# Design review: a helical minibinder for 6-pyruvoyltetrahydropterin/6-carboxytetrahydropterin synthase

An aspartate in an acidic loop is the most distinctive residue of this site on the target, 6-pyruvoyltetrahydropterin/6-carboxytetrahydropterin synthase. In the starting model, both helices of a 65-residue minibinder converge on it. All structures and binding effects described here are computed predictions, and none is an experimental finding.

Target sequence: MYSVTVTETFIAQHYLTVPNPGPEGELHSHQFTMEATFEGEQLGEYGYLIDIDDVKAGLDAVRERYADETLNEQPAFEGRNPSVEHFSRIACETLLEHVDPAAADRVRVRMWEDDDAAAGYETAL

Starting binder sequence: GLNFRLFTKKELKEMIKIFRKGRNKSLKLMKKSSSGSSSYIKYQKSVDEFANYIIKIRKYLRENQ

Here is the predicted structure of the unmutated complex.
């Protein structure tokens, strides 16, 4: 199994919209680290699984959309608690709008909300 | 709060750069503090304040182009 991993970091604000959210119900910041991993059993014609620069550009597009924003106000989070679980899926879906998967057949996004905790979303390509 | 109307677009963009520096410095100091300590909480509030100003200035710039 071949893999390519790219990371990108940015800061955004959110507040959780669950009943009795405690401090998480107040507007606060996280430094999010997006970790995107593409996997595949085979390489393409020139020995690449995927173009790393294409993945970097796709993660830049995700960062540009969500960095320095309040997640609760973004269309992708309409009617959804802006949990790090939801964000990992939204980031993955946004990334795939911008990236040619090439020879990769699986993608995973882990969204680290601090140095110790992450949520992830993965899917077949 | 700040009255963004009193600043040029160039000045507001420069304020964002200054606030990003303050936010990043506060974040670094927060990470060096023990979780839950008074220092940690102080720096966390600073991160939140800088981040919020950046968001508000960016929103103002989008709405007043």
């Amino acid at each position: 199994m071949y893999s390519v991993t790219v990371t990108e970091t940015f800061i955004a604000q959110h507040y959780l919209t669950v009943p009795n959210p405690g401090p998480e119900g107040e507007l606060h910041s996280h430094q999010f680290t997006m970790e995107a991993t593409f996997e595949g059993e085979q390489l393409g014609e020139y020995g690449y699984l995927i173009d790393i620069d294409d993945v970097k550009a796709g993660l830049d597009a995700v960062r540009e959309r969500y960095a320095d924003e309040t997640l609760n106000e973004q269309p992708a989070f309409e009617g959804r608690n802006p949990s790090v679980e939801h964000f990992s899926r939204i980031a993955c879906e946004t990334l795939l709008e911008h990236v040619d998967p090439a020879a990769a057949d699986r993608v995973r996004v882990r969204m680290w909300e601090d140095d110790d905790a992450a949520a992830g979303y993965e899917t077949a390509l | 709060g700040l009255n963004f109307r009193l600043f040029t677009k160039k000045e507001l963009k420069e304020m964002i750069k200054i606030f990003r520096k303050g936010r990043n410095k506060s974040l670094k100091l927060m990470k060096k503090s023990s979780s839950g300590s008074s220092s940690y909480i102080k720096y966390q509030k600073s991160v939140d304040e800088f981040a919020n100003y950046i968001i508000k200035i960016r929103k103002y710039l989008r709405e007043n182009q």

That aspartate is target D68, which pairs with R20 and R23 of the binder's first helix. Next to it, target E69 pairs with R58 and R62 of the second helix. The binder also covers target strand residues I11, Q13, S29 and Q31, and reaches target D115 in another loop. Each mutant is compared with the parent sequence, meaning the best design at that point.

## Where the helices cross the strands and acidic loop

The first mutant carries I55V in the binder's second helix, where the isoleucine rests against target Q13, D68 and E69. The I55V variant is predicted to lose affinity. Valine touches the same residues, but the hydrogen bond from binder N52 to target Q13 disappears. In this background, the shorter side chain may let the helix settle differently over Q13. The starting design remains the parent sequence.

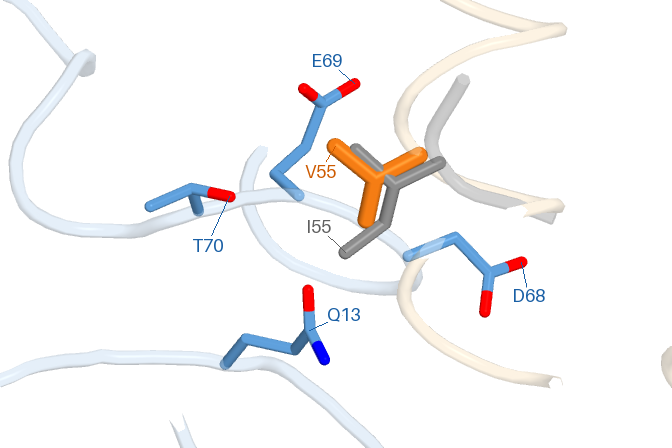
Close-up of binder I55V with target Q13, D68, E69 and T70, showing the old side chain in gray, the new one in orange and the target's residues in blue. These views use one predicted model apiece and draw its polar contacts as dashes; the description keeps to bonds found in a majority of the models.

The next mutant combines L27P with R62Q. Binder L27, in the first helix, lies against target Q31, while binder R62 forms a salt bridge with target E69. Together, these substitutions in the binding region are predicted to strongly disfavor binding. The mutant cannot be placed reliably on the target. Proline tends to break helices and glutamine lacks arginine's charge, so either could be responsible.

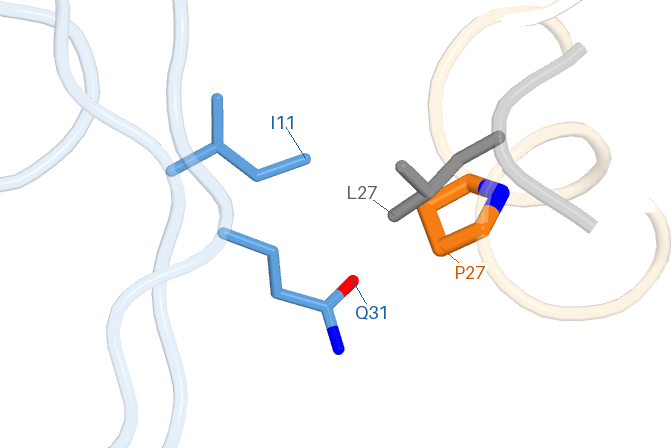
Binder L27P with target I11 and Q31.

L27K changes only the binder leucine that meets target Q31. Grafting it onto the parent sequence greatly loosens the modelled grip on the target. No dependable complex emerges, so contacts cannot explain the loss. One possibility is that this position needs a nonpolar side chain against the strand surface, where a lysine's charge would be costly to shield from water.

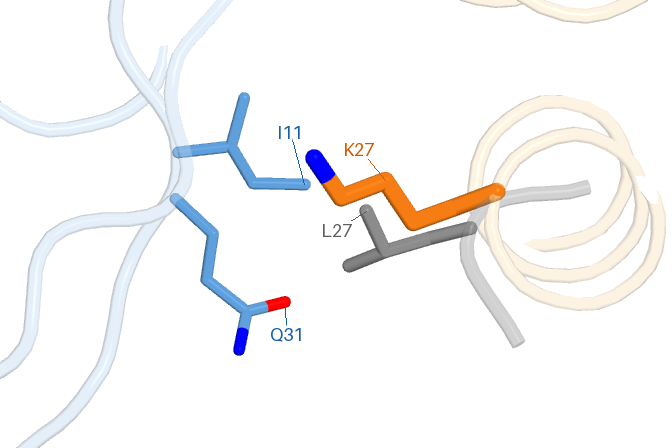
Binder L27K with target I11 and Q31.

A51V and R58K come together in the second helix. Binder A51 touches target Q13, and binder R58 lies along target D68, hydrogen bonds to its backbone and pairs with target E69. This variant is expected to lose affinity. Valine adds contact with target I11, and lysine keeps the salt bridge while bonding to the backbone of target A67 and D68. However, the packing of position 58 against D68 is gone, as is the bond from binder N52 to Q13. Those losses may outweigh the gains, though neither substitution can be singled out.

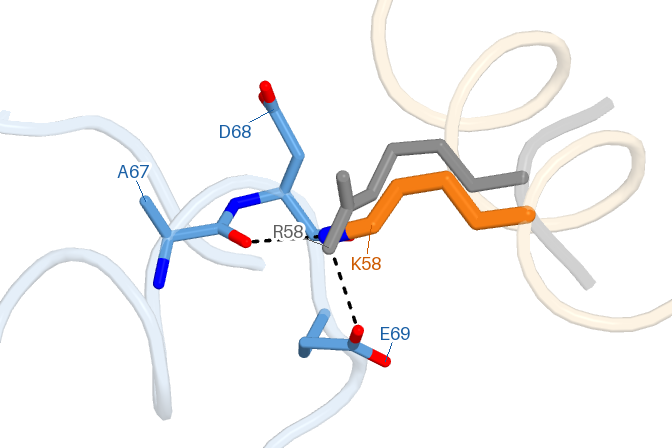
Binder R58K with target A67, D68 and E69.

Another mutant pairs R23K with N52S. Binder R23 leans on target I11 and forms a salt bridge with target D68, while binder N52 hydrogen bonds to target Q13. In the prediction, this pair of interface substitutions heavily disfavors binding. The binder's placement becomes uncertain. Lysine keeps the charge and serine stays polar, which suggests that reach or shape matters at one or both positions.

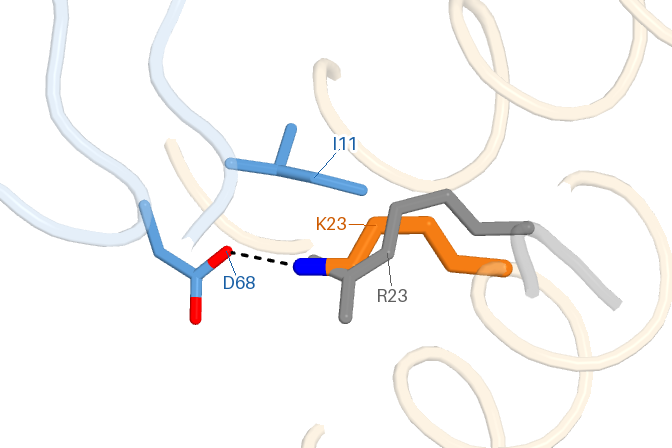
Binder R23K with target I11 and D68.

## Along the second helix and across to the first

S39D alters a serine early in the binder's second helix that has no consistent contact with the target. Adding it to the parent sequence leaves the predicted grip essentially unchanged. The aspartate finds no lasting partner either, probably because it lies too far from the target for its charge to matter. It is not carried forward.

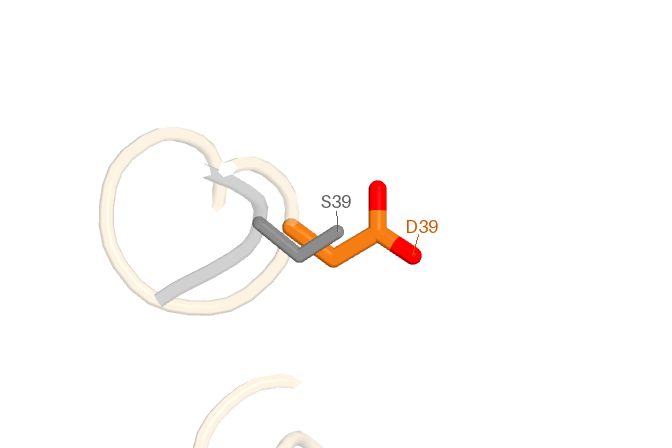
Binder S39D, with no target residue near enough to be drawn.

L27H and R58A change both helices at once, replacing the binder leucine beside target Q31 and the arginine that engages target D68 and E69. The variant is predicted to suffer a large loss of affinity. It has no well-defined bound arrangement. Alanine cannot reproduce the arginine's polar interactions, and histidine is more polar than leucine and differently shaped, so both may contribute.

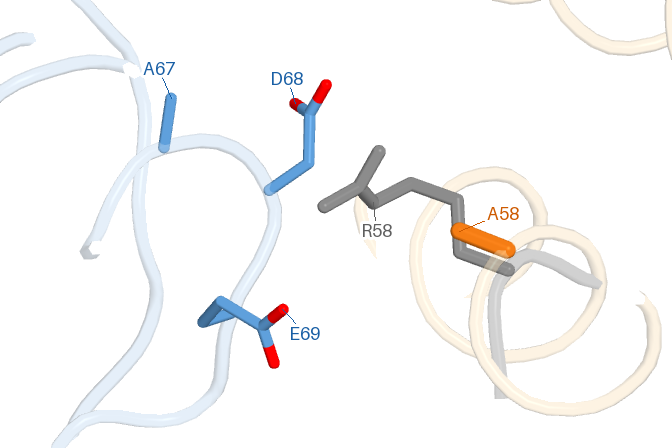
Binder R58A with target A67, D68 and E69.

D48N and N52Q sit a turn apart on the second helix. Binder D48 hydrogen bonds to the side chain and backbone of target S29 and, through its own backbone, to target Q13, which is also the partner of binder N52. These substitutions within the binding region are computed to strongly disfavor binding. N48 preserves the aspartate's hydrogen bonds, whereas Q52 only grazes target Q13 and target L27. The visible loss is at position 52, but removing the charge at 48 may also carry a cost.

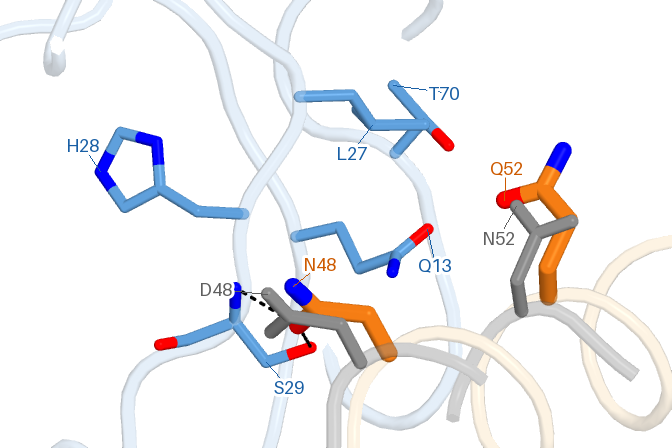
Binder D48N and N52Q with target Q13, L27, H28, S29 and T70.

R20V replaces a first-helix arginine that forms a salt bridge with target D68. Placing it in the parent sequence sharply weakens the predicted hold on the target. The model offers no trustworthy position for the binder. A short, uncharged valine cannot pair with D68, and its weaker preference for helices may add to the penalty.

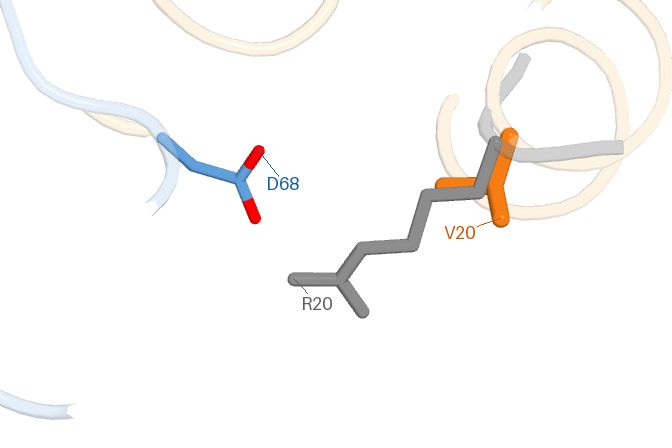
Binder R20V with target D68.

## The strand surface around target Q13, and the binder's loop

N52Q now appears alone, lengthening the binder side chain that hydrogen bonds to target Q13. The N52Q variant loses affinity in the prediction. Glutamine again makes only glancing contact with target Q13 and target L27, so the extra methylene probably carries the amide out of bonding position. The loss is smaller than when D48N accompanies it, which implies that binder D48 contributes something asparagine does not, at least in that pairing.

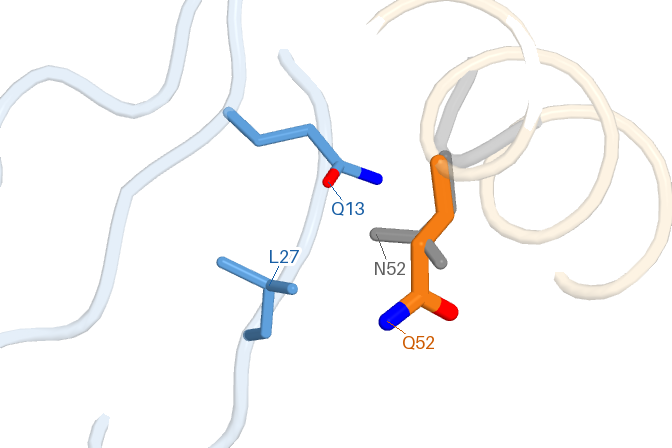
Binder N52Q with target Q13 and L27.

A51E replaces the small second-helix residue that sits against target Q13. This substitution in the binding region is predicted to disfavor binding severely. No reliable bound structure results. A plausible reading is that glutamate is too long for the space and brings a negative charge close to target D68.

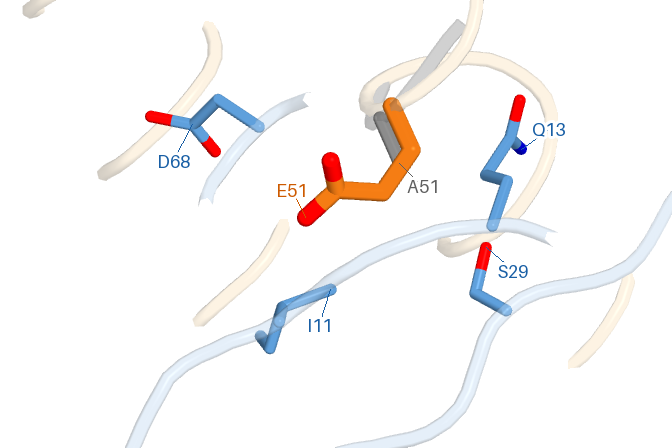
Binder A51E, laid onto the earlier design's pose, with target I11, Q13, S29 and D68.

A51T changes the same binder alanine beside target Q13. Grafting it onto the parent sequence improves the modelled grip on the target. Threonine keeps the Q13 contact and also reaches target I11, suggesting that a compact, uncharged branch fills spare room. Valine reaches I11 too, but it appears only alongside R58K, so the value of threonine's hydroxyl remains unclear. A51T is carried forward into the parent sequence.

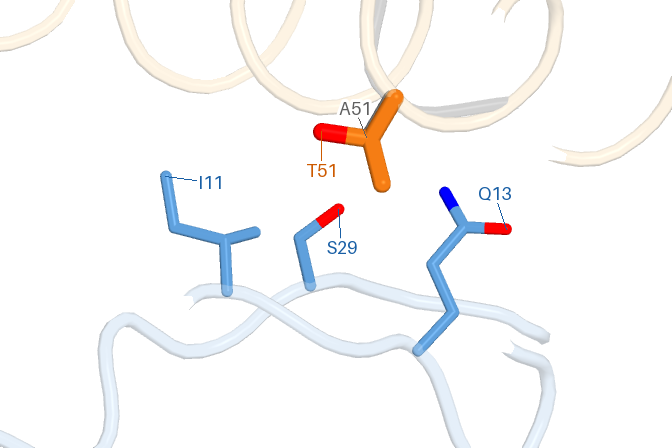
Binder A51T with target I11, Q13 and S29.

S35H lies in the loop between the binder's helices, where the serine has no regular target partner. The S35H variant is expected to keep about the same affinity. Histidine makes no persistent contact either, as would suit a position outside the interface. The parent sequence retains its serine.

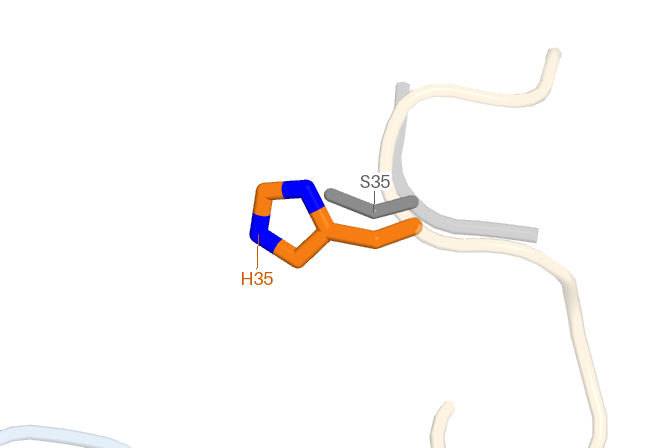
Binder S35H, with no target residue close enough to appear.

N52V puts a branched, nonpolar residue in place of the binder asparagine that bonds to target Q13. At this interface position, the substitution is predicted to disfavor binding. Valine merely brushes target Q13 and target L27, and its side chain cannot form a hydrogen bond. Taken with N52Q, this suggests that the position needs both a polar group and the appropriate length.

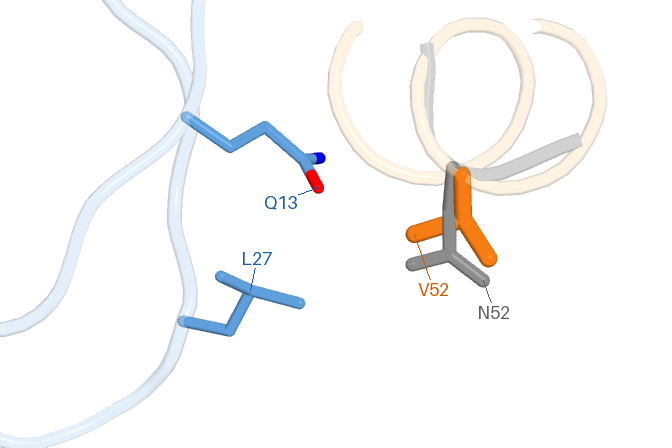
Binder N52V with target Q13 and L27.

## The acidic loops and the edge at target S29

R23E and I55N are made together. Binder R23 contacts target I11 and D68, and binder I55 nestles among target Q13, D68 and E69. Introducing both into the parent sequence greatly loosens the computed grip. The binder has no clear docking position. Glutamate would be expected to repel D68, and asparagine gives up nonpolar packing, but their shares of the loss cannot be separated.

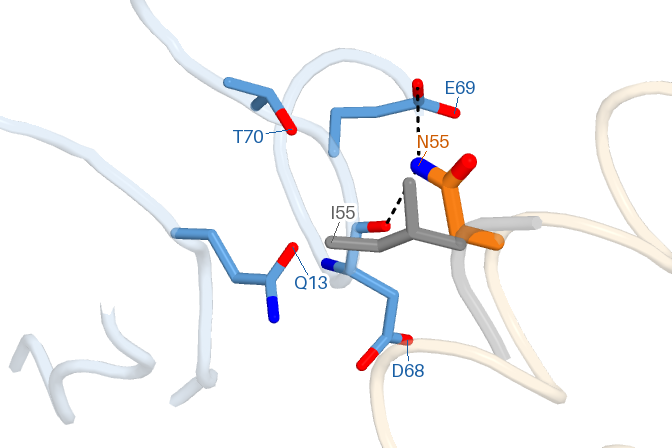
Binder I55N with target Q13, D68, E69 and T70.

R23K with I55T revisits the same binder residues, both of which touch target D68. This variant is predicted to lose a great deal of affinity. Again, the bound geometry is unresolved. Both mutants containing R23K fare badly, which hints that lysine cannot stand in for arginine's broad guanidinium group. Each has a second substitution, however, and here the polar threonine could be to blame.

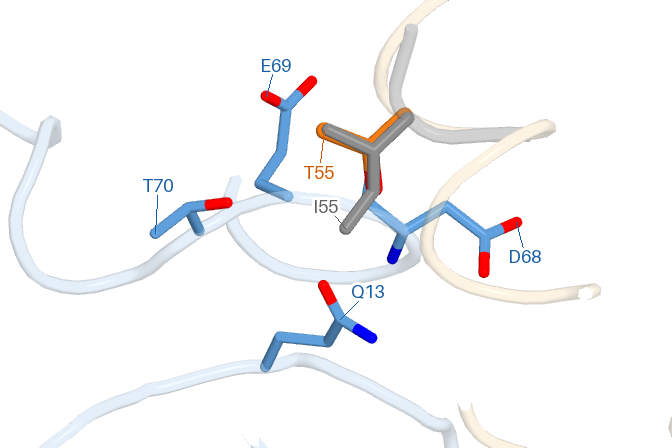
Binder I55T, laid onto the earlier design's pose, with target Q13, D68, E69 and T70.

M30K is combined with I55V. Binder M30, in the first helix, has no stable target contact, while I55 sits against target Q13, D68 and E69. Together, these substitutions are predicted to favor binding. K30 forms a salt bridge with target D114, and V55 keeps the isoleucine's partners. Binder Q44 gains a hydrogen bond to the backbone of target S29 and binder T51 now touches S29, while the backbone bond from binder D48 to target Q13 is lost.

Since I55V alone is unfavorable in the starting design, the new charge pair is a tempting explanation. Yet M30K is not tested alone, and valine may behave differently beside T51, so the gain belongs to the pair. Both substitutions enter the parent sequence.

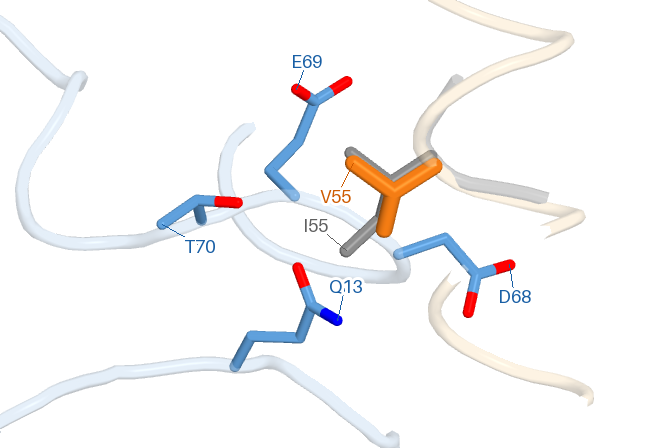
Binder I55V with target Q13, D68, E69 and T70.

V47I enlarges a second-helix residue that only skims target S29. Grafting it onto the parent sequence leaves the predicted grip about the same. Isoleucine's contact with S29 is just as marginal, so the added carbon probably has little to rest against. Binder L27 picks up contact with target Q31 in this model, without evident benefit. The substitution is not kept.

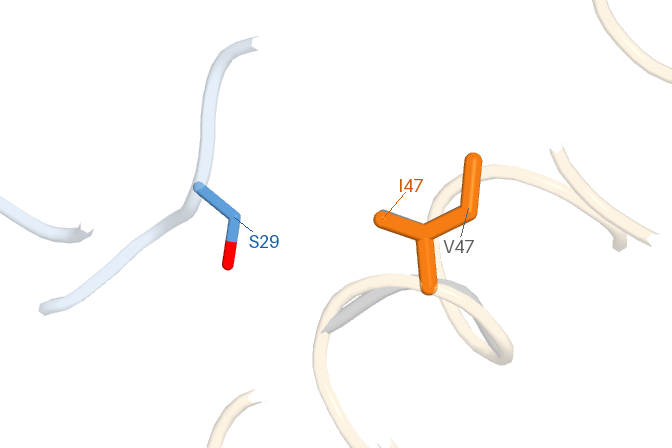
Binder V47I with target S29.

## The whole interface

The best design carries M30K, A51T and I55V. It is predicted to bind better than the starting design, and its interface is modelled with confidence.

Final binder sequence: GLNFRLFTKKELKEMIKIFRKGRNKSLKLKKKSSSGSSSYIKYQKSVDEFTNYIVKIRKYLRENQ

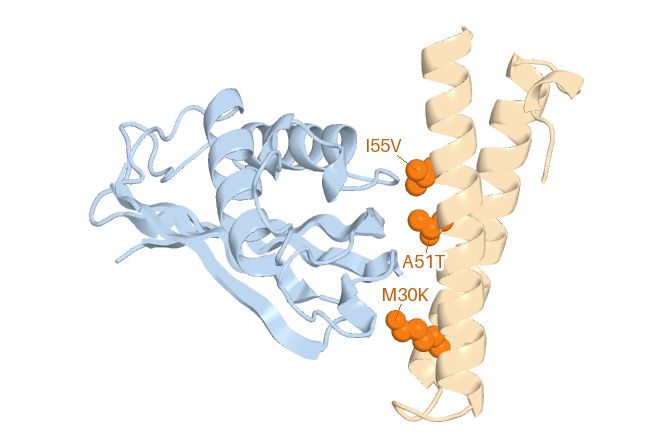
The whole final complex, with the target in pale blue, the binder in pale orange and the side chains that differ from the start as orange spheres.

The predictions favor a binder that meets the target's acidic residues with long, positively charged side chains. Binder R20 and R23 engage target D68, with binder I54 packed alongside, and binder R58 and R62 engage target E69. The evidence is most direct for R20, because the other arginines change only in double mutants. In the final model, binder K30, K31 and K59 extend the pattern to target D114, D115 and E73, respectively, though none is tested in isolation.

Over the strands, the predictions favor closely matched size and polarity. That means aspartate at binder position 48 for target S29, asparagine at 52 for target Q13, and a compact, uncharged threonine at 51. Position 55 suits a branched nonpolar residue, with isoleucine preferred in the starting background and valine accommodated alongside K30 and T51. Leucine remains the supported choice at binder position 27, even though its contact with target Q31 comes and goes.

The models argue against a negative charge at binder position 51, lysine at 27, a longer or nonpolar residue at 52, and trading away the arginines around target D68 and E69. The substitutions tried at binder positions 35, 39 and 47 make little predicted difference, so these are the likeliest places to tolerate further change.